Mutating an antibody Fv against an HTH gntR-type domain-containing protein

The target was an HTH gntR-type domain-containing protein from Actinomycetes, possibly a single domain of it: MSIDDSRPIWVQLVETFRINIVSGTWPPSSKIPSVRELALQAGVNPNTIQRALGELDRQGLTEAERAQGRFVTADQHVIDVTRAELALDATRDHITTVTQLGLSLDRAQELLAEQWTDIERTIREGDAQ

The starting Fv, with its heavy chain (HC) and light chain (LC) each numbered sequentially, was: VH: EVQLQQSGTVLARPGASVKMSCEASGYTYGGRVVHWVKQRPGQGLEWIGAINPLKGKASYIQKFKGKAKLTAVTSTTSVYMELSSLTNEDSAVYYCTLWNVLTGSNYWGQGTLVTVSA VL: EIVLTQSPVTLSVTPGDSVSLSCRASRDVDEDLHWFQQTSHESPRLLIKYAKLLDSGIPSRFSGSGSGTDFTLSINSVETEDFGMYFCQQDYDEHETFGGGTKLEIK

Structure prediction before any mutation:
């Protein structure tokens, strides 16, 4: 996990965990790793994990079940909205950058379409490594 | 940019109920939690409770359990707060507020003035 | 319920003075404490988030410090637009309570 000193660690964990959920790394209705396991994986205090998981509960992405652990929501609508939110944030950053570079909407769309397949393939092949 | 638009001033009698709204505009997708805050004239800020509009689940500080009821319509960006059994102590400005936890951005509505008088 | 106690209740100063406002939590809230400014008849504005991170667009004369139970908002060389109310808030638990506020007023 890459640590950004400008934000609390628990906020960055929320970002990572949201990505795990929307990508399917943590499937709908699945049990997520325990607080202890997540703390070991991230190299952080368990209280920091608890804070992040509390926020995921608040956002409706996870639910703690007494004595059973914590589970990803079964509500596909919540997952879909979260994915759209993450995609929108990325889109805003992209539009900001390309507008500063002087690209029109049409040119930006063409570039995205031209590069989509090659970049998607590169990402997929990187994951296989 | 998120903007929170609240409903207008309410004049009410003791014992009545009032329902007010908070509507988000701009790109605000689900997962956000909307918070409600009370401020009496010349007084501080009191946190009332919060609601996740996607789940409709609300939580309240003890003082406002039974006084305030938070609801949301899942097909809109609107949340509502109802205050019941109004007394003079309920005369205040009520704010809705929202955090984008990931960006750290914080947004407040303009407030709804509630005046309770006989 | 986590109680936040702000002191002093009122602080009277002259523009150019440097001041510190205190917020004390009844329980450990880690760094999950935020500072808001409210001028007359307007909604509160976020100044400092997570104890010490300056919000975007907030002048660098504002700073925050502390963790756990003791927190401080500092204003270096108070300007005329800084007079008003200051509130701390915690979001460590689901009941995100505010402090009672400190009024910063012109002497």
């Amino acid at each position: 996990m890459s640590i950004d000193d400008s934000r609390p660690i628990w906020v960055q964990l929320v970002e990572t965990f949201r990505i795990n959920i929307v990508s399917g790394t943590w499937p709908p209705s699945s049990k997520i790793p325990s607080v202890r396991e997540l703390a070991l994986q991230a190299g952080v205090n368990p209280n920091t994990i608890q804070r992040a998981l509390g926020e995921l509960d608040r956002q409706g992405l996870t639910e703690a079940e007494r004595a059973q652990g914590r589970f990803v929501t079964a509500d596909q609508h919540v997952i879909d909205v979260t994915r759209a939110e993450l995609a929108l944030d990325a889109t805003r950053d992209h539009i900001t950058t390309v507008t500063q570079l002087g690209l029109s909407l049409d040119r930006a769309q063409e570039l995205l379409a031209e590069q989509w397949t090659d970049i998607e393939r590169t990402i997929r092949e990187g994951d296989a490594q | 940019e998120v903007q929170l638009q609240q409903s207008g001033t309410v004049l009410a009698r003791p014992g009545a109920s009032v329902k007010m709204s908070c509507e988000a505009s701009g790109y605000t997708y689900g997962g956000r939690v909307v918070h409600w805050v009370k401020q009496r004239p010349g007084q501080g800020l009191e946190w009332i409770g919060a609601i996740n509009p996607l789940k409709g689940k609300a939580s309240y500080i003890q003082k406002f359990k039974g006084k305030a009821k938070l609801t949301a319509v899942t097909s809109t960006t609107s949340v509502y707060m109802e205050l019941s059994s109004l007394t003079n102590e309920d005369s205040a400005v009520y704010y809705c507020t929202l955090w984008n936890v990931l960006t750290g951005s914080n947004y407040w509505g303009q407030g709804t003035l509630v005046t309770v008088s006989a | 319920e986590i109680v936040l106690t702000q002191s002093p209740v009122t602080l009277s100063v002259t523009p150019g003075d440097s001041v510190s406002l205190s917020c004390r939590a009844s329980r450990d809230v880690d760094e999950d404490l935020h500072w808001f400014q409210q001028t007359s008849h307007e909604s509160p504005r976020l100044l400092i988030k997570y104890a010490k991170l300056l919000d975007s667009g907030i002048p660098s004369r504002f700073s925050g410090s502390g963790s756990g139970t003791d927190f401080t908002l500092s204003i270096n060389s108070v300007e005329t637009e800084d007079f008003g109310m200051y509130f701390c808030q915690q979001d460590y638990d689901e009941h995100e309570t505010f402090g009672g506020g400190t009024k910063l007023e012109i002497k």

All structures and outcomes here were predicted computationally, and none was tested by experiment.

The first candidate carried HC Leu54→Phe + LC Tyr50→Val. In the starting design, which served as the reference, HC Leu54 in CDR-H2 lay against the target's helical Val78 and Val81, and LC Tyr50 in CDR-L2 against its Pro8 and Trp10. With these mutations, the binder was predicted to bind far less avidly. No reliable pose emerged. Enlarging one hydrophobic side chain while shrinking the other may have spoiled both fits.

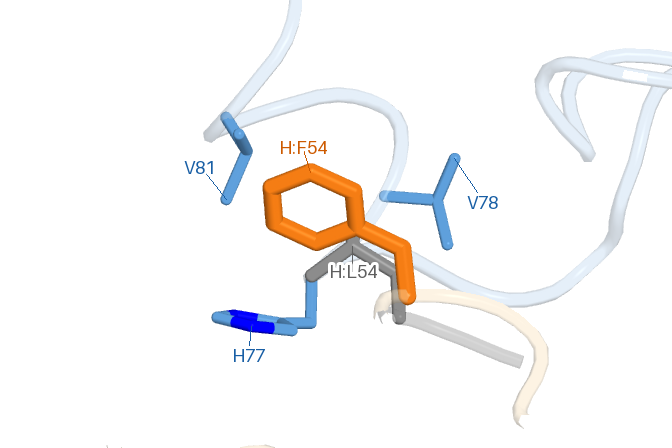
HC Leu54→Phe is overlaid on the reference pose near target His77, Val78 and Val81, with the old side chain gray, the new one orange and the target blue. Only one of the repeated predictions is pictured each time, with dashes for its possible hydrogen bonds; only those that persist from model to model count as bonds in the text.

HC Thr103→Arg altered a CDR-H3 residue with no steady hold on the target. The variant showed essentially unchanged predicted binding and was not kept. The arginine formed a salt bridge with target Asp93, but HC Arg32 now sat near target Arg18, and repulsion between them may have offset the gain.

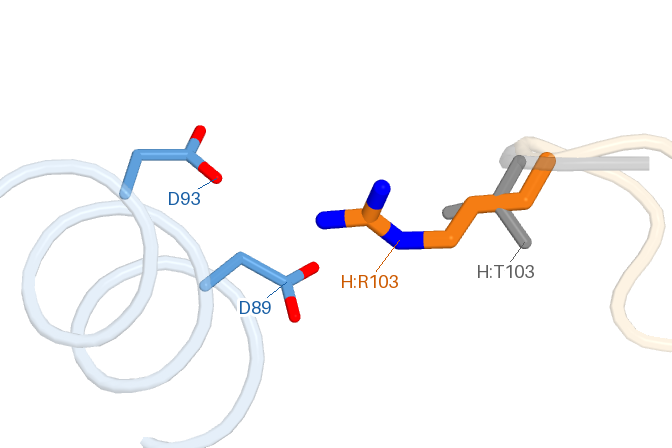
HC Thr103→Arg is shown with target Asp89 and Asp93.

HC Val33→Asn + HC Leu54→Ile replaced the CDR-H1 valine resting on target Arg58 and the leucine covering the two target valines. The computed verdict was severe impairment. The complex could not be modelled with confidence. Asparagine is more polar than valine, and isoleucine branches nearer the backbone than leucine, so either could have disturbed close packing.

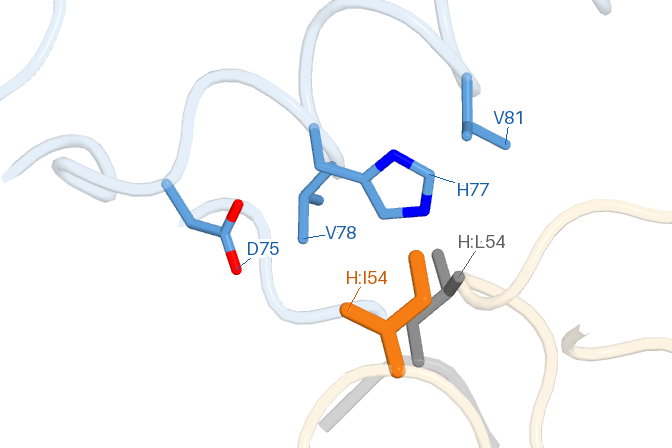
HC Leu54→Ile is shown with target Asp75, His77, Val78 and Val81.

Next came LC Leu53→Ile, where the CDR-L2 leucine only grazed the target loop at Ser6, Arg7 and Pro8. Predicted binding held, and the reference stayed. Isoleucine settled against Pro8, a peripheral contact that apparently added little.

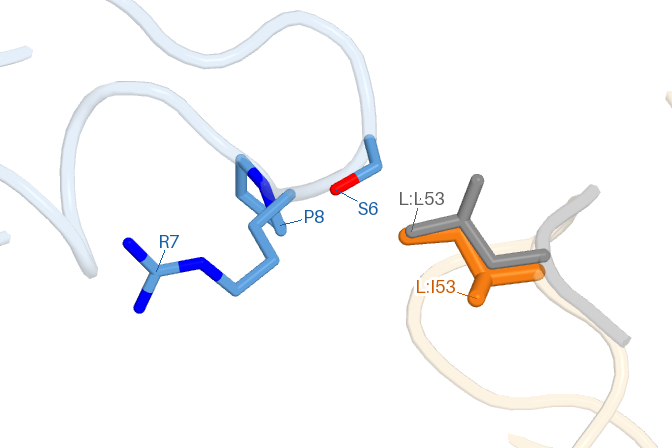
LC Leu53→Ile is shown with target Ser6, Arg7 and Pro8.

In HC Thr28→Phe + HC Leu102→Thr, the original CDR-H1 threonine had no stable contact. The CDR-H3 leucine had packed against target Val14, Glu15 and Arg18, while its backbone hydrogen-bonded to Arg7. The pair was computed to be roughly neutral and was set aside. HC Phe28 reached target Val81, Ala84 and Glu85, but HC Thr102 retained only Glu15, and HC Tyr27 and HC Tyr29 lost packing. Gains and losses may have cancelled.

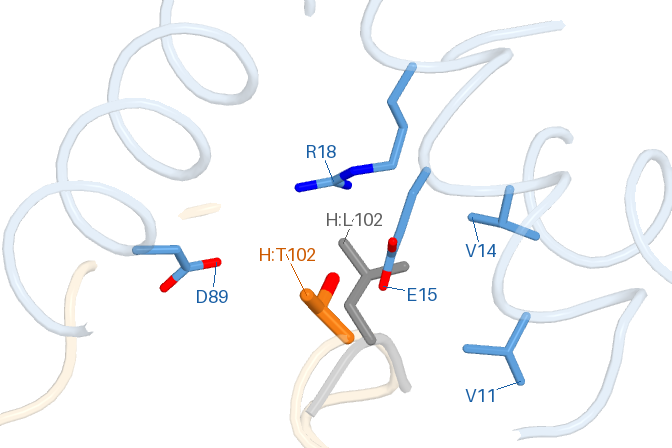
HC Leu102→Thr is shown with target Val11, Val14, Glu15, Arg18 and Asp89.

LC Asp32→Tyr + LC Tyr50→Met changed both light-chain neighbors of target Trp10. The CDR-L1 aspartate had hydrogen-bonded to it and formed a salt bridge with target Arg51, while the tyrosine lay against Trp10 and Pro8. With this pair, the binder was expected to bind much more weakly. There was no dependable pose to inspect, but losing the charge, the original ring or both was a plausible cause.

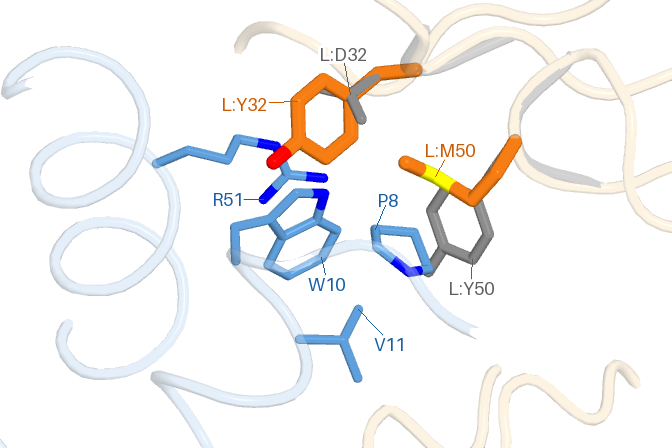
LC Asp32→Tyr + LC Tyr50→Met is overlaid on the reference pose near target Pro8, Trp10, Val11 and Arg51.

HC Leu102→Asp placed a charge where leucine had lain across the target helix bearing Val14, Glu15 and Arg18. This variant showed poorer predicted binding. Aspartate made a salt bridge with Arg18, but lost the packing and the backbone hydrogen bond to Arg7. Its short side chain also held the charge close to Glu15, which probably added repulsion.

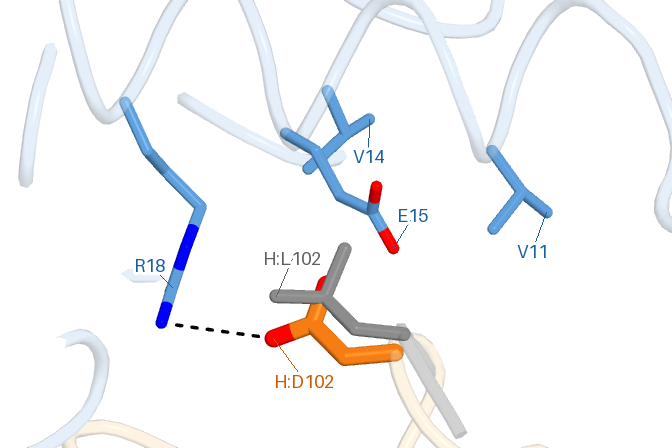
HC Leu102→Asp is shown with target Val11, Val14, Glu15 and Arg18.

HC Leu54→Asp + LC Asp93→Glu altered the leucine on target Val78 and Val81, together with a CDR-L3 residue that just brushed target Arg58. The modelled verdict was a large loss of binding. No trustworthy pose was found. A carboxylate against two valines seemed the likelier culprit, since burying an unpaired charge is costly, but neither mutation was tried alone.

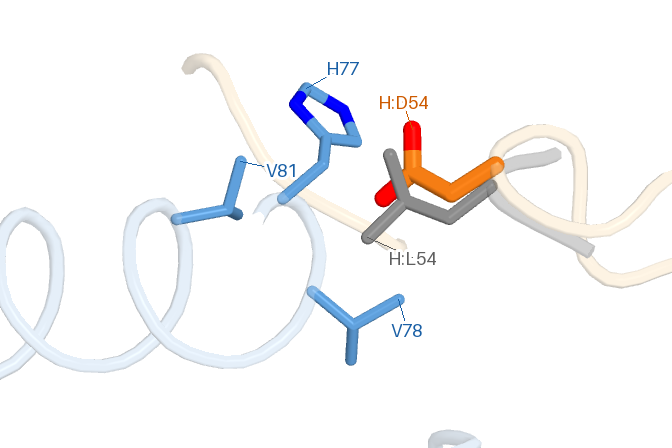
HC Leu54→Asp is shown with target His77, Val78 and Val81.

The next candidate was HC Gly31→His + LC Glu96→Asp. The CDR-H1 glycine had scarcely met target Gln59, whereas the CDR-L3 glutamate formed a salt bridge with target Arg58. Predicted binding held steady, and the reference was retained. Neither new residue kept a stable contact, which suggested that this salt bridge was dispensable, although a new backbone hydrogen bond from HC Gly30 to target Glu85 may have compensated.

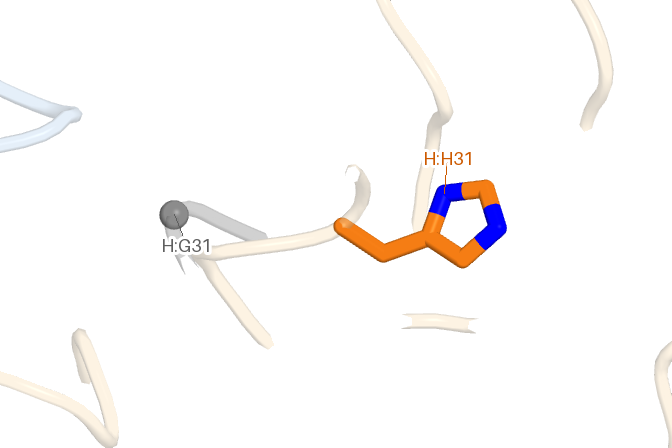
HC Gly31→His is shown with the old binder overlaid on the new pose and no target residue near enough to draw.

HC Leu54→Tyr + LC Glu94→Phe put aromatic rings in place of the leucine on the target valines and a CDR-L3 glutamate at the fringe of target Arg58. The model rated this a worse binder. Its pose was uncertain, so crowding could only be suspected. All four candidates that replaced HC Leu54 had now fared badly, though each carried a second mutation.

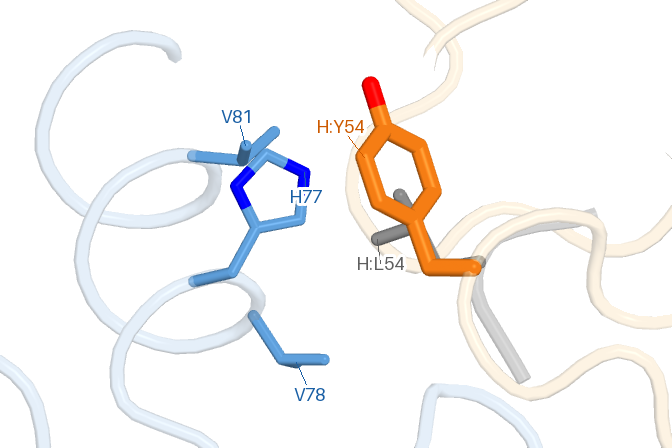
HC Leu54→Tyr is shown with target His77, Val78 and Val81.

HC Thr28→Phe was then tried alone, replacing a threonine that had no regular partner on the target. With it, the binder was predicted to bind much as before, and it was not adopted. This time the ring made no steady contact, so its earlier packing seemed to depend on the accompanying mutation or on a small shift in pose.

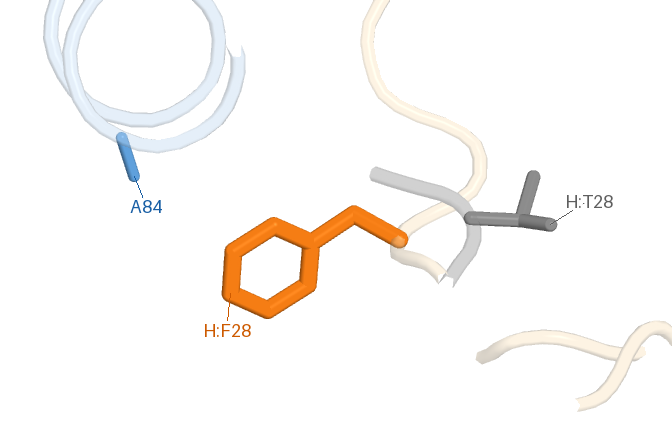
HC Thr28→Phe is shown with target Ala84.

HC Val34→Ile + LC Tyr92→Leu involved a CDR-H1 valine without a lasting contact and a CDR-L3 tyrosine that skimmed target Arg51. The variant showed about the same computed binding, leaving the reference in place. Isoleucine found no partner and leucine likewise skimmed Arg51, consistent with both positions being marginal to the interface.

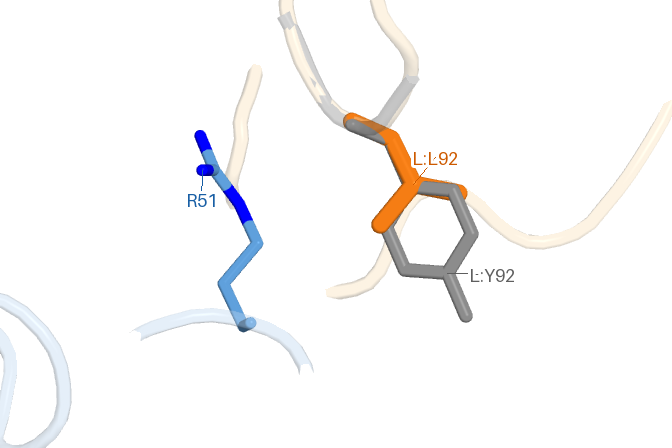
LC Tyr92→Leu is shown with target Arg51.

HC Lys55→Thr + HC Ala58→Thr lay in CDR-H2, where the lysine had rested on Gly60 in a target loop and the alanine had no consistent contact. The predicted verdict was improvement, and this candidate became the reference. HC Thr55 touched target Gly60 and Val78 only lightly, and HC Thr58 made no steady contact. The contacts therefore did not explain the gain, nor show which mutation mattered.

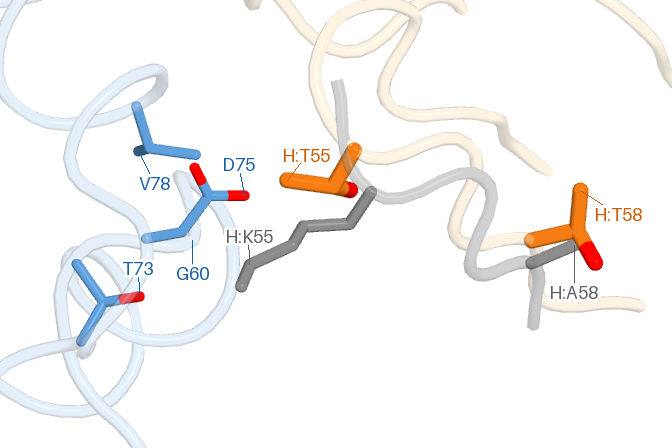
HC Lys55→Thr + HC Ala58→Thr is shown with target Gly60, Thr73, Asp75 and Val78.

On this background, HC Leu102→Glu + LC Glu96→Trp replaced the leucine on target Val14, Glu15 and Arg18 and the glutamate paired with target Arg58. Predicted binding improved, and both mutations entered the reference. HC Glu102 kept the backbone hydrogen bond to Arg7, packed against Glu15 and Arg18, and added a salt bridge with Arg18 and a hydrogen bond to Gln59. One methylene longer than aspartate, it could apparently pack while carrying its charge to better partners. LC Trp96 had no stable target contact, but a contribution from it could not be excluded.

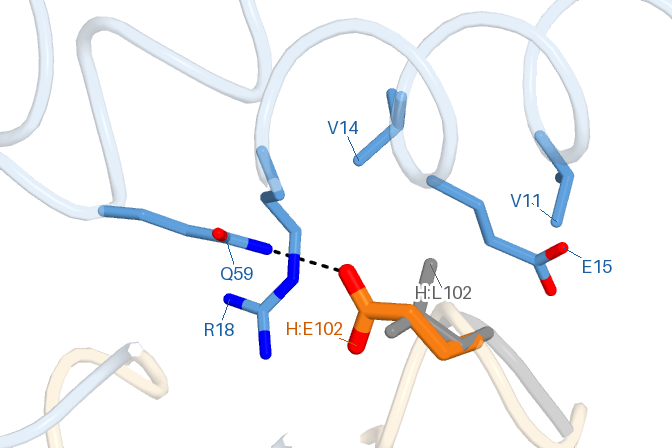
HC Leu102→Glu is shown with target Val11, Val14, Glu15, Arg18 and Gln59.

HC Gly31→Ala + LC Asp32→Leu changed a glycine in slight contact with target Arg58, Gln59 and Glu85, and the aspartate bonded to target Trp10 and Arg51. The model marked this a poorer binder, and it was dropped. HC Ala31 just brushed Glu85. LC Leu32 packed against Trp10 and Arg51 but could form neither the hydrogen bond nor the salt bridge. As with tyrosine there, the missing carboxylate was a likely cause, though not an isolated one.

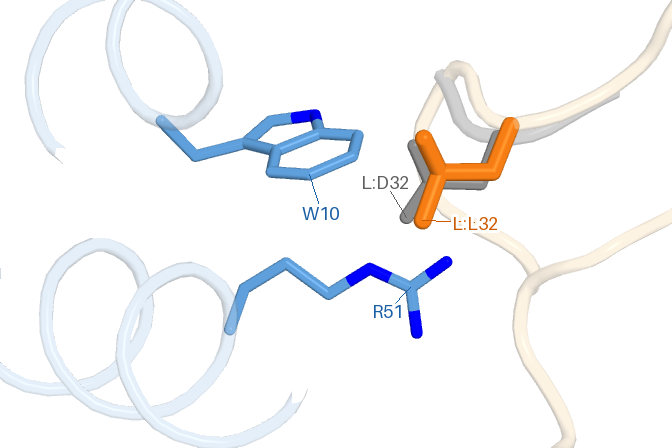
LC Asp32→Leu is shown with target Trp10 and Arg51.

HC Thr103→Arg was tried again in the current reference, where the threonine still lacked a steady contact. With it, the binder was predicted to bind more avidly, and it became the new reference. Arginine again paired with target Asp93 and now also packed against Asp89, while HC Glu102 gained contact with Val14. The same mutation had been neutral earlier. Perhaps the neighboring glutamate helped position the loop, or eased the repulsion between HC Arg32 and target Arg18.

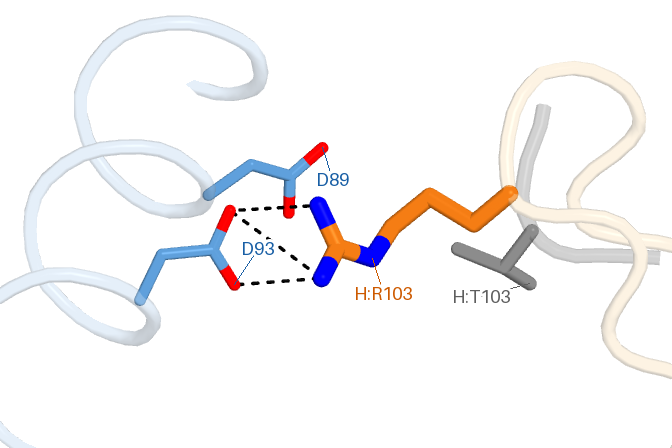
HC Thr103→Arg is shown in the later background with target Asp89 and Asp93.

The best design thus carried HC Lys55→Thr + HC Ala58→Thr + HC Leu102→Glu + HC Thr103→Arg + LC Glu96→Trp. It had a confidently modelled interface and was predicted to bind far better than the starting Fv.

Its sequence was: VH: EVQLQQSGTVLARPGASVKMSCEASGYTYGGRVVHWVKQRPGQGLEWIGAINPLTGKTSYIQKFKGKAKLTAVTSTTSVYMELSSLTNEDSAVYYCTLWNVERGSNYWGQGTLVTVSA VL: EIVLTQSPVTLSVTPGDSVSLSCRASRDVDEDLHWFQQTSHESPRLLIKYAKLLDSGIPSRFSGSGSGTDFTLSINSVETEDFGMYFCQQDYDEHWTFGGGTKLEIK

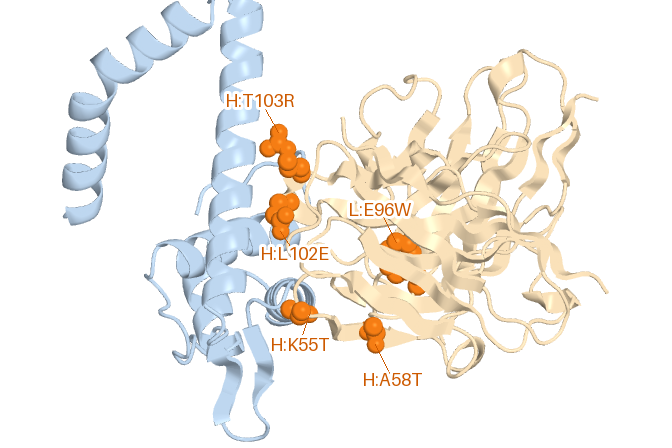
The whole final complex is shown with the target pale blue, the binder pale orange and the side chains that differ from the start as orange spheres.

Overall, the predictions favored well-placed charges on the target's helices: glutamate at HC 102 for Arg18 and Gln59, arginine at HC 103 for Asp89 and Asp93, and aspartates at LC 32 and LC 91 for Arg51. In the final model, HC Arg32 also paired with target Glu85, and HC Asn52 hydrogen-bonded to the backbone of target Arg58 and Gln59. Packing came from HC Leu54 on target Val78 and Val81, HC Val33 on Arg58, HC Val101 on Trp10 and Glu55, and the LC Tyr50 ring on Pro8, Trp10 and Val11.

The predictions argued against a short acid at HC 102 and, on the evidence of paired mutations only, against replacing HC Leu54, LC Tyr50 or LC Asp32. Peripheral hydrophobic swaps offered little, and a salt bridge to target Arg58 appeared unnecessary. They also favored retesting a neutral charge pair once its neighbors had changed.